The surface of Gar1 that the nanobody covered was a stretch of β-strands and their adjoining loops, with both hydrophobic and polar side chains. Gar1, here from an Archaeoglobi archaeon, is a protein of the H/ACA RNA-protein complex. All the structures and binding effects described here were predicted by computation, and none was measured.

Target sequence: MTVENNRRRKGKKRGKFRKLGTVLGMSSQRNLIVRMECSEIPKLNSQVFDKRKRRIGFIFDIIGPVSGPYAVVKCEIPPEEVKDEILYVW

Starting nanobody, numbered sequentially along the chain: EVQLVESGGGLVQPGGSLRLSCAASGYNVSSMNSGWYRQAPGKGREFVAAILALGILVYADSVKGRFTISRDNSKNTVYLQMNSLRAEDTAVYYCAAREPRAFPKYYWGQGTQVTVSS

Computed backbone of the complex, before any changes:
Amino acid sequence: MTVENNRRRKGKKRGKFRKLGTVLGMSSQRNLIVRMECSEIPKLNSQVFDKRKRRIGFIFDIIGPVSGPYAVVKCEIPPEEVKDEILYVW
Amino acid sequence: EVQLVESGGGLVQPGGSLRLSCAASGYNVSSMNSGWYRQAPGKGREFVAAILALGILVYADSVKGRFTISRDNSKNTVYLQMNSLRAEDTAVYYCAAREPRAFPKYYWGQGTQVTVSS
């Protein structure tokens, strides 16, 4: 009897793994401030990853002018463990 | 109708201080994301500071340690205390308000001029 790894029941689709932007700093309340450098602004609650595709957290809010927005990323890991300067959305 | 009225701008020497005020009407400042933005001649509008409805404070790197955003719910007013002013802080400063998580829709004030010159 052969056991098959069946993934035909699709859940959520993911877009392409792409750059969100550069981490500028951390707020006192464990949020990362990211200068957005993406051509398409992600939706709120989009998952945020490091370059190794580890989930860091999610986009909590977007602030700033439309021509140069910033993401407020709520960390789901300790923010001091975020070493990468570039973060990603998928 | 939502209205934002900035005041407190002016001419100040380098190293000086100013306090900007943004008097809000048509909403409670406690329920909105409030912020300050600035625009120097020939440049795009730049984020300065924000106080989110949840109380989270966010500052642009260029102003951290020198500027403080705050709000007074009883006066329905948002403030920007600007210390250690530099020539590069010269700009028109705009107050903005937005419902949480409703980017990119903002309500804007008319702006107040801040000029830092010797």

The starting nanobody, which had no well-defined position on Gar1, served as the first working design. Each variant was made from the working design of the moment and compared with it.

The first variant paired Ile56→Leu in CDR2 with Phe103→Trp in CDR3, and was predicted to be neutral. One replacement rearranged a hydrophobic side chain and the other enlarged a ring, but the binding position stayed uncertain. Neither was kept.

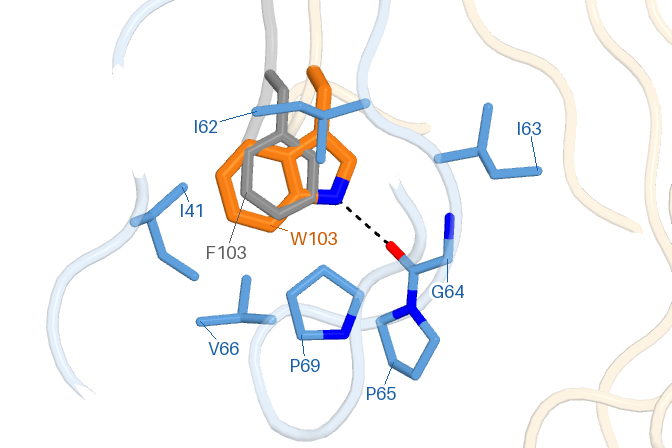
Phe103→Trp near target Ile62, Ile63, Pro65 and Val66, with the old side chain gray, the new one orange and the target's residues blue. Here and below, any dashes link polar atoms that lie close in one sampled model; the discussion ignores those that don't recur across predictions.

With Gly55→Tyr in CDR2 and Phe103→Leu in CDR3, predicted affinity decreased. Losing a glycine can restrict a loop, but neither model was reliable enough to show a cause, and the pair was dropped.

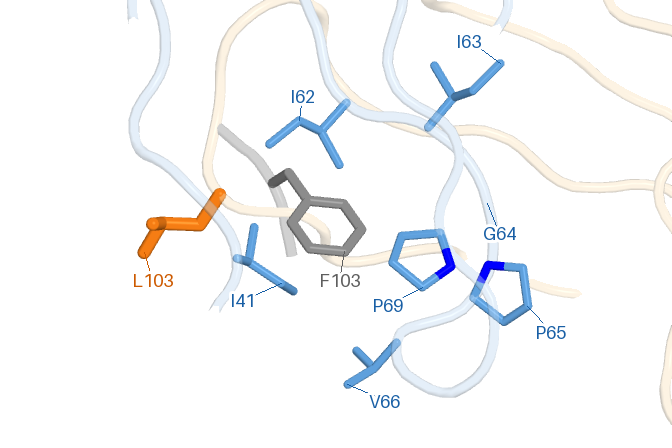
Phe103→Leu with target Ile41, Ile62 to Val66, and Pro69.

Arg101→Met and Phe103→Gln, both in CDR3, were together predicted to be harmful and were discarded. The loop gave up a positive charge and an aromatic ring, though there was no dependable interface against which to judge either loss.

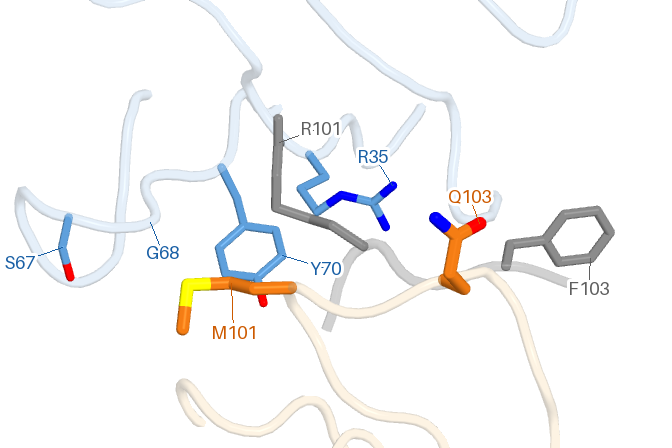
Arg101→Met and Phe103→Gln with target Arg35, Ser67, Gly68 and Tyr70.

Leu54→Asp in CDR2 left predicted affinity about where it was. Trading a hydrophobic side chain for a charged one did not settle the nanobody on the target, and leucine stayed.

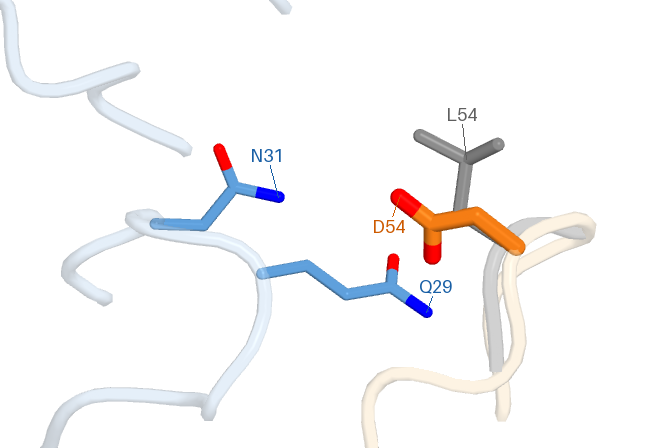
Leu54→Asp with target Gln29 and Asn31.

A variant combining Val58→Met in CDR2 with Arg98→Trp, Arg101→Lys and Phe103→Tyr in CDR3 was predicted to bind worse. With the placement still unresolved, the loss could not be traced to any one replacement, and all were set aside.

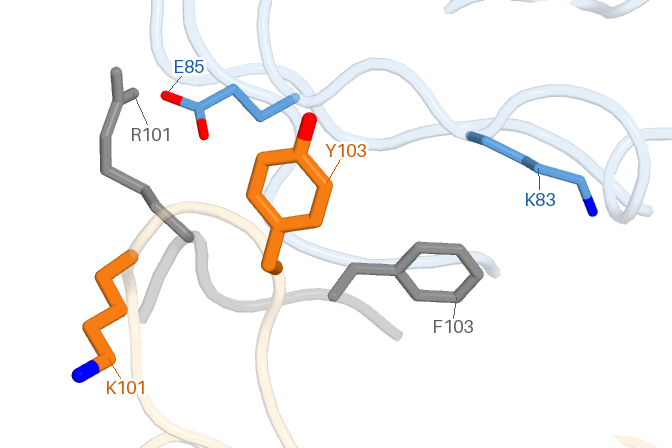
Phe103→Tyr and Arg101→Lys with target Lys83 and Glu85.

Ile56→Val in CDR2 was predicted to be harmless, though no improvement. It shortened the side chain by one carbon, left the pose as doubtful as before and was not adopted.

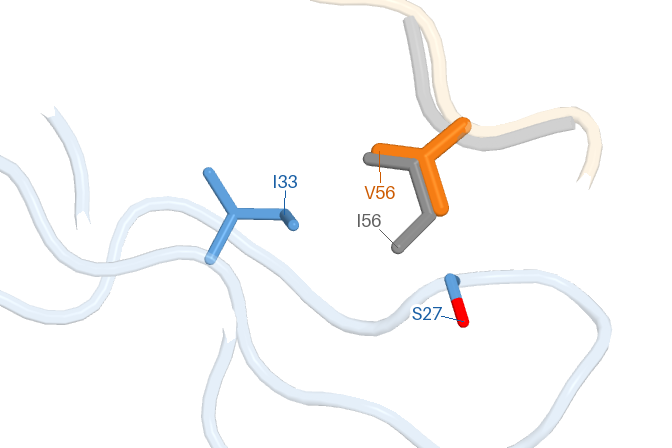
Ile56→Val with target Ser27 and Ile33.

Pro104→Glu in CDR3 made little difference to the modelled interaction. A flexible, acidic residue in place of the rigid proline produced no trustworthy contacts, so the starting sequence remained the working design.

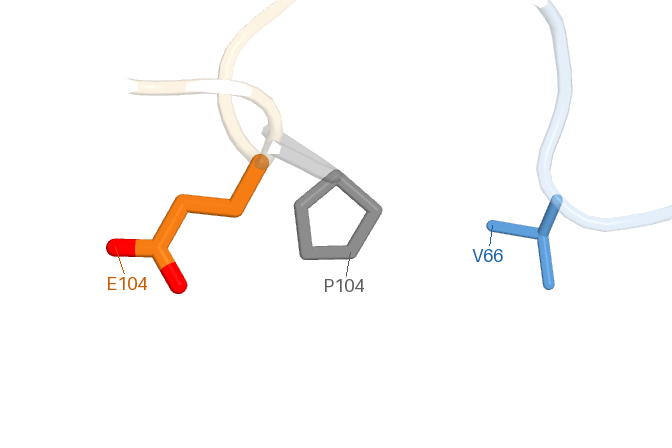
Pro104→Glu beside target Val66.

When Leu54→Ile and Ile56→Leu were made together in CDR2, the modelled interaction got stronger. The nanobody now took up a definite position, with its Leu56 resting against target Ser27 and Ile33 and its Ile54 grazing Gln29, Asn31 and Val72. Both replacements exchanged isomers, so the gain presumably came from shape. Leu56 had already appeared in a neutral variant, with a different partner, and neither replacement could take the credit alone. This became the working design.

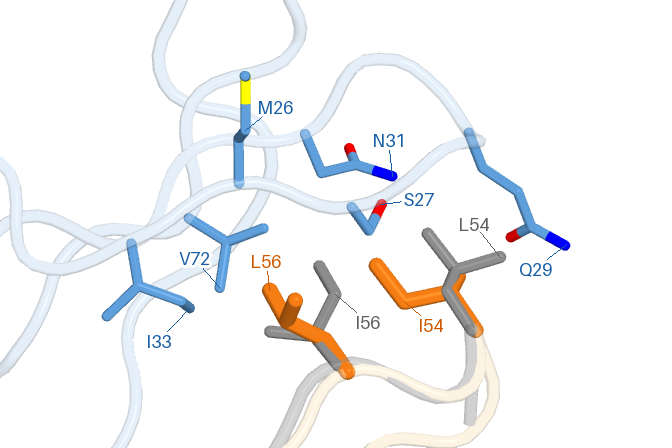
Leu54→Ile and Ile56→Leu with target Ser27, Gln29, Asn31, Ile33 and Val72.

Val58→Leu in CDR2 with Arg101→Val in CDR3 was predicted to be strongly deleterious. Binder Val58 had nestled against target Ile33, Ile63 and Tyr70. Binder Arg101 had lain along target Leu44, Phe60 and Asp61, hydrogen bonding to Asn45 and the Phe60 backbone, and through its own backbone to Asp61. Valine has neither arginine's reach nor its polar tip, and leucine may have fitted poorly at 58. The defined pose was lost, and the variant was rejected.

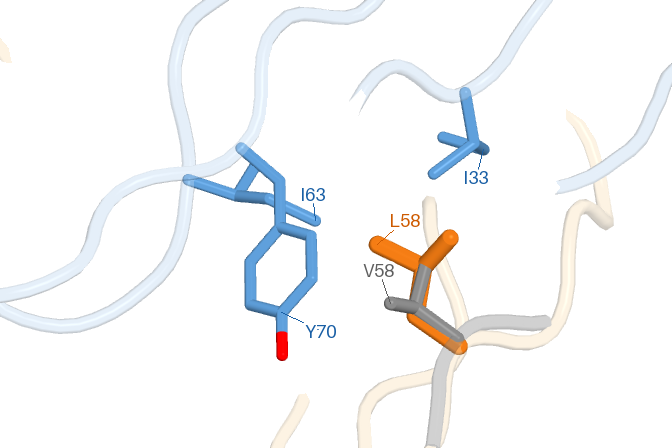
Val58→Leu with target Ile33, Ile63 and Tyr70.

Leu52→Phe, alone in CDR2, sharply decreased predicted affinity. The leucine had leaned on target Ile63, whereas with phenylalanine the nanobody could no longer be placed reliably. Both residues are hydrophobic, so the broad, rigid ring was probably the wrong shape for the space. Leucine was retained.

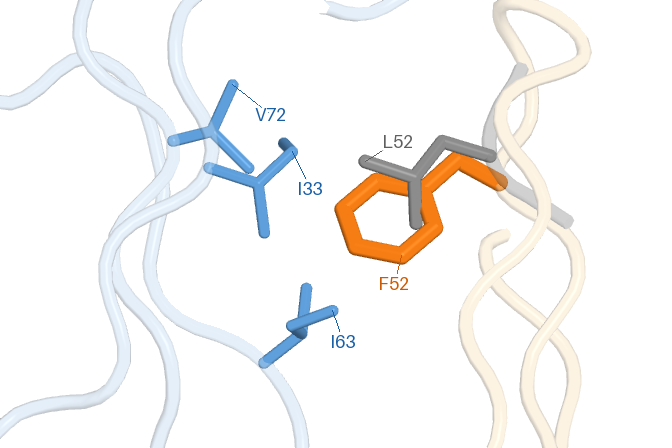
Leu52→Phe with target Ile33, Ile63 and Val72.

The next variant carried Leu52→Met, Ile54→His and Tyr59→Glu in CDR2 and Phe103→Ile in CDR3, and was predicted to bind much worse. Binder Ile54 and Tyr59 had made only light contact, the latter with target Tyr70. Leu52, however, had met target Ile63, and Phe103 had covered a hydrophobic patch of Ile41, Ile62, Ile63, Pro65 and Val66. Disturbing that packing could explain why no clear pose survived, although the effects could not be separated. None was kept.

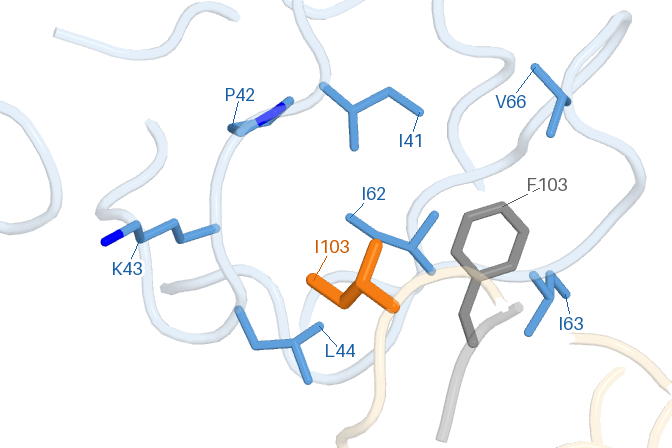
Phe103→Ile with target Ile41, Leu44, Ile62, Ile63 and Val66.

Asn33→Gln in CDR1, Ile54→Val and Leu56→Phe in CDR2, and Arg101→Gln in CDR3 together made the modelled interaction far weaker. Binder Asn33 had hydrogen bonded to target Asp61, close to where Arg101 lay, so that region faced both a longer amide and the loss of a positive charge. The CDR2 replacements also altered the fit near target Ser27 and Ile33. Any of these might have unsettled the pose, and the working design stood.

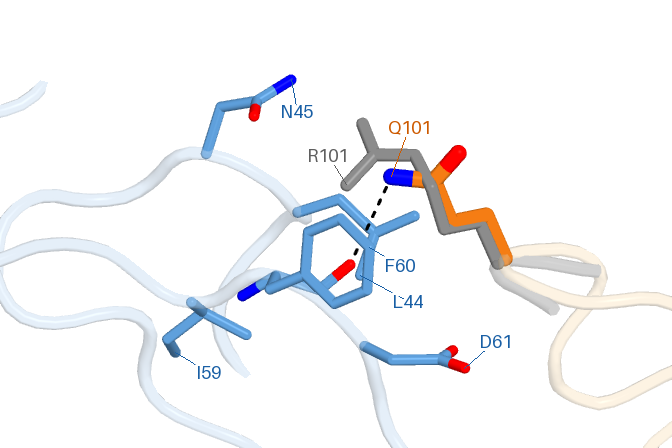
Arg101→Gln with target Leu44, Asn45, Phe60 and Asp61.

Pro100→Arg with Arg101→Leu in CDR3 was predicted to be very harmful. Binder Pro100 had only brushed target Asp61, while Arg101 had been closely engaged. The pair in effect moved the arginine back by one position, yet the placement became uncertain, suggesting that a nearby positive charge was no substitute for the original geometry. Losing the proline may also have loosened the loop. Both were discarded.

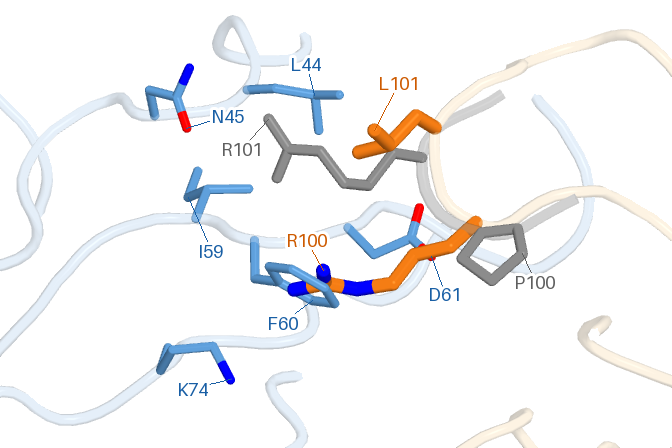
Pro100→Arg and Arg101→Leu with target Leu44, Asn45, Phe60, Asp61 and Lys74.

Predicted affinity decreased steeply with Val58→Ser in CDR2, which was not kept. Small, polar serine could hardly replace valine against the hydrophobic side chains of target Ile33, Ile63 and Tyr70, and the model no longer held a definite pose. As the only replacement in the variant, it gave direct evidence that this position mattered.

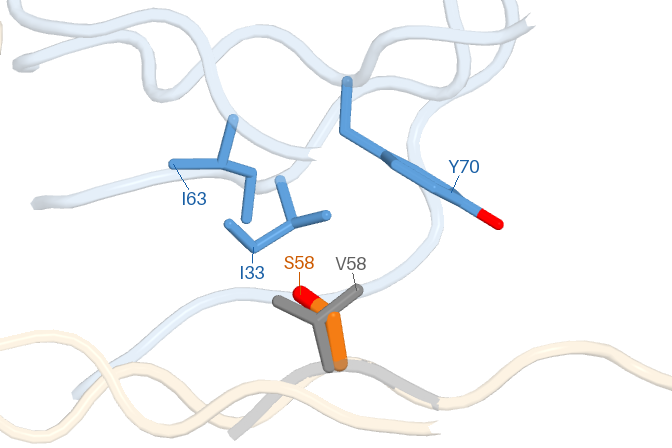
Val58→Ser with target Ile33, Ile63 and Tyr70.

Leu56→Asp in CDR2 was predicted to be strongly beneficial. Where leucine had simply rested against target Ser27 and Ile33, aspartate hydrogen bonded to Ser27, Ser28 and Asn31 and to the backbone of Ser28 and Gln29, while also lying against Gln29. A loop rich in hydroxyl and amide donors suits a carboxylate, which probably explains the gain.

The pose shifted as well. The backbones of binder Ile54 and Leu57 gained hydrogen bonds to target Gln29 and Ser28, respectively, and binder Leu52 moved from target Ile63 to Val72. Binder Val58 also left Ile63, and framework Phe47 left target Pro65. Asp56 was carried forward in the working design.

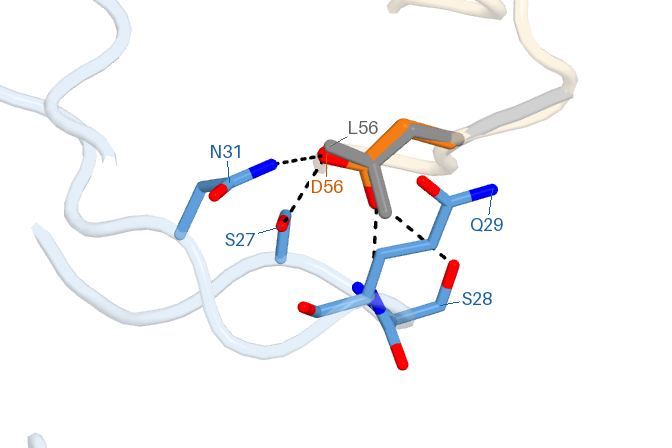
Leu56→Asp with target Ser27, Ser28, Gln29 and Asn31.

Combining Leu52→Phe and Leu57→His in CDR2 gave a variant predicted to bind far worse. Binder Leu52 had been against target Val72, and Leu57 had touched Ser28 and hydrogen bonded to it through its backbone. No credible pose remained. Phenylalanine at 52 had already been damaging alone, making it the likelier cause, though histidine could not be cleared. Neither was adopted.

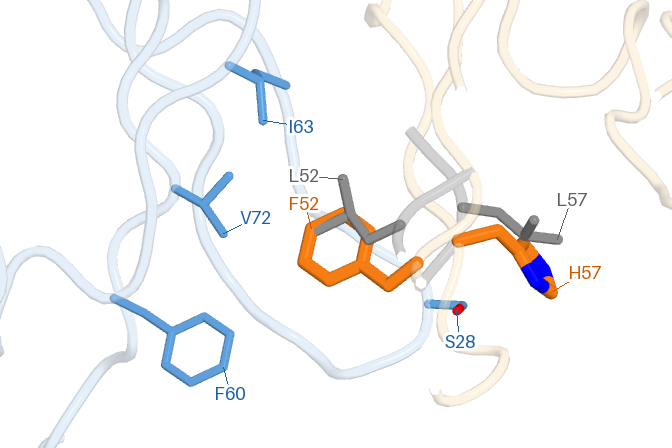
Leu52→Phe and Leu57→His with target Ser28, Phe60, Ile63 and Val72.

Predicted affinity increased with Asn33→His in CDR1 plus Arg98→Asp, Phe103→Tyr and Tyr106→Thr in CDR3. Binder His33 preserved the hydrogen bond to target Asp61, and Asp98 preserved one to the Gly64 backbone while adding contact with Ile63. Binder Phe103 had by then been lying only against target Val66, whereas Tyr103 spread over Ile62, Ile63 and Pro69. Thr106 hydrogen bonded to the backbone of target Gly64, which the tyrosine had merely leaned on.

In the framework, Tyr37 traded its bond to target Gly64 for packing against Tyr70, Phe47 reached target Ile33, and the nanobody's own Asp61 made a backbone-to-backbone hydrogen bond with target Leu24. Binder Ile54 lost its contacts with target Gln29 and Phe60. A better fit around target Ile62 to Gly64 was a plausible explanation, but the credit belonged to the set, which entered the working design together.

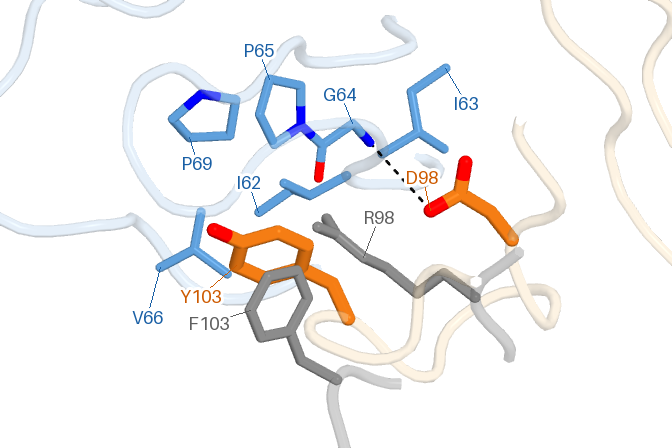
Phe103→Tyr and Arg98→Asp with target Ile62 to Val66 and Pro69.

His33→Lys in CDR1, Leu57→Thr and Val58→Ile in CDR2, and Asp98→Gly in CDR3 were jointly predicted to be deleterious. Much of the interface looked richer. Binder Lys33 turned the hydrogen bond with target Asp61 into a salt bridge and reached Ile62 and Ile63. Thr57 hydrogen bonded to target Ser28, where leucine had by then only skimmed Ser27, and Ile58 extended from target Ile33 to Ser27 and Val72. However, Gly98 made no lasting contact, and binder Thr106 lost its bond to target Gly64, although Tyr37 regained one. Weaker CDR3 anchoring may have outweighed the additions, and the variant was dropped.

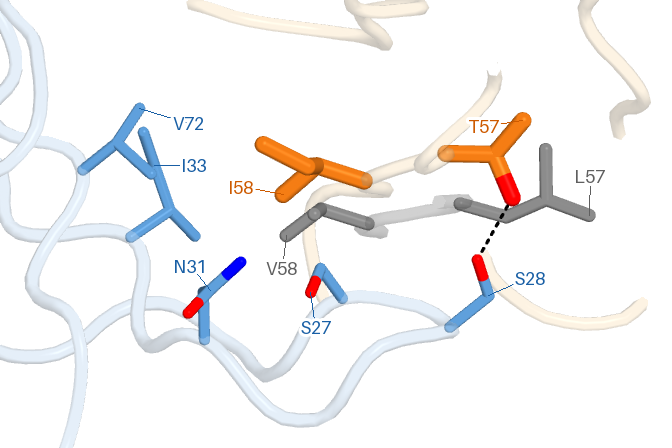
Val58→Ile and Leu57→Thr with target Ser27, Ser28, Asn31, Ile33 and Val72.

Ile54→Asp in CDR2 was predicted to be helpful. Neither side chain touched the target consistently, and the only new contact was between binder Leu52 and target Asn31, so the contacts offered little explanation. Aspartate here had been neutral in the starting nanobody, which suggested that its value depended on the surrounding sequence. It was kept.

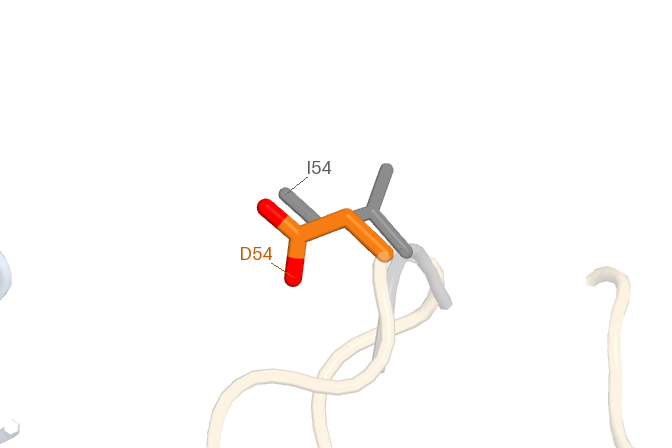
Ile54→Asp, with no target residue close enough to be drawn.

That working design was the best overall, with a confidently modelled interface and far higher predicted affinity than the start. It differed from the starting nanobody at His33, Asp54, Asp56, Asp98, Tyr103 and Thr106.

Final sequence: EVQLVESGGGLVQPGGSLRLSCAASGYNVSSMHSGWYRQAPGKGREFVAAILADGDLVYADSVKGRFTISRDNSKNTVYLQMNSLRAEDTAVYYCAADEPRAYPKTYWGQGTQVTVSS

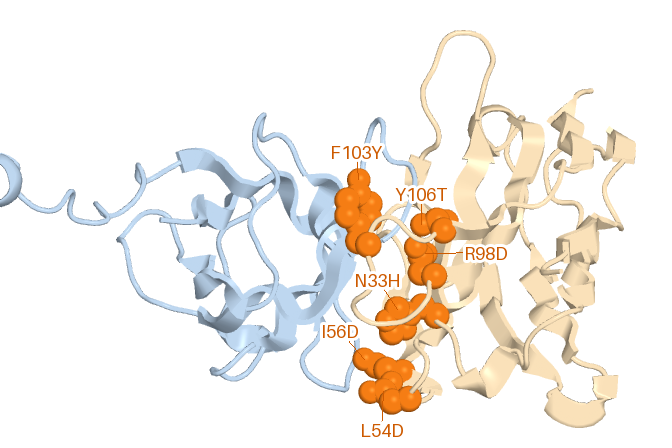
The whole final complex, with Gar1 pale blue, the nanobody pale orange and the side chains that differ from the start as orange spheres.

For this face of Gar1, the predictions favored above all an aspartate at binder position 56, accepting hydrogen bonds from target Ser27 and Asn31. Nearby they favored modest aliphatic side chains, Leu52 against target Asn31 and Val58 against target Ile33, with aspartate at 54 as an apparently indirect benefit. Toward target Leu44, Asn45, Phe60 and Asp61, they favored the long, hydrogen-bonding Arg101, with His33 as another partner for that aspartate.

Along target Ile62 to Pro69, the favored combination was an aromatic Tyr103 over the hydrophobic residues, with short, polar Asp98 and Thr106 meeting the Gly64 backbone, though these arrived as a group. The framework completed the modelled interface: Tyr37, Arg45, Phe47 and Trp108 gathered around target Gly64, Pro65 and Tyr70, while binder Asp61 and Lys64 bonded to the backbone of target Leu24 and Met26.

The predictions argued most clearly against phenylalanine at binder position 52 and serine at 58. They also discouraged replacing Arg101 or reducing Asp98 to glycine, although those replacements were only ever tried alongside others.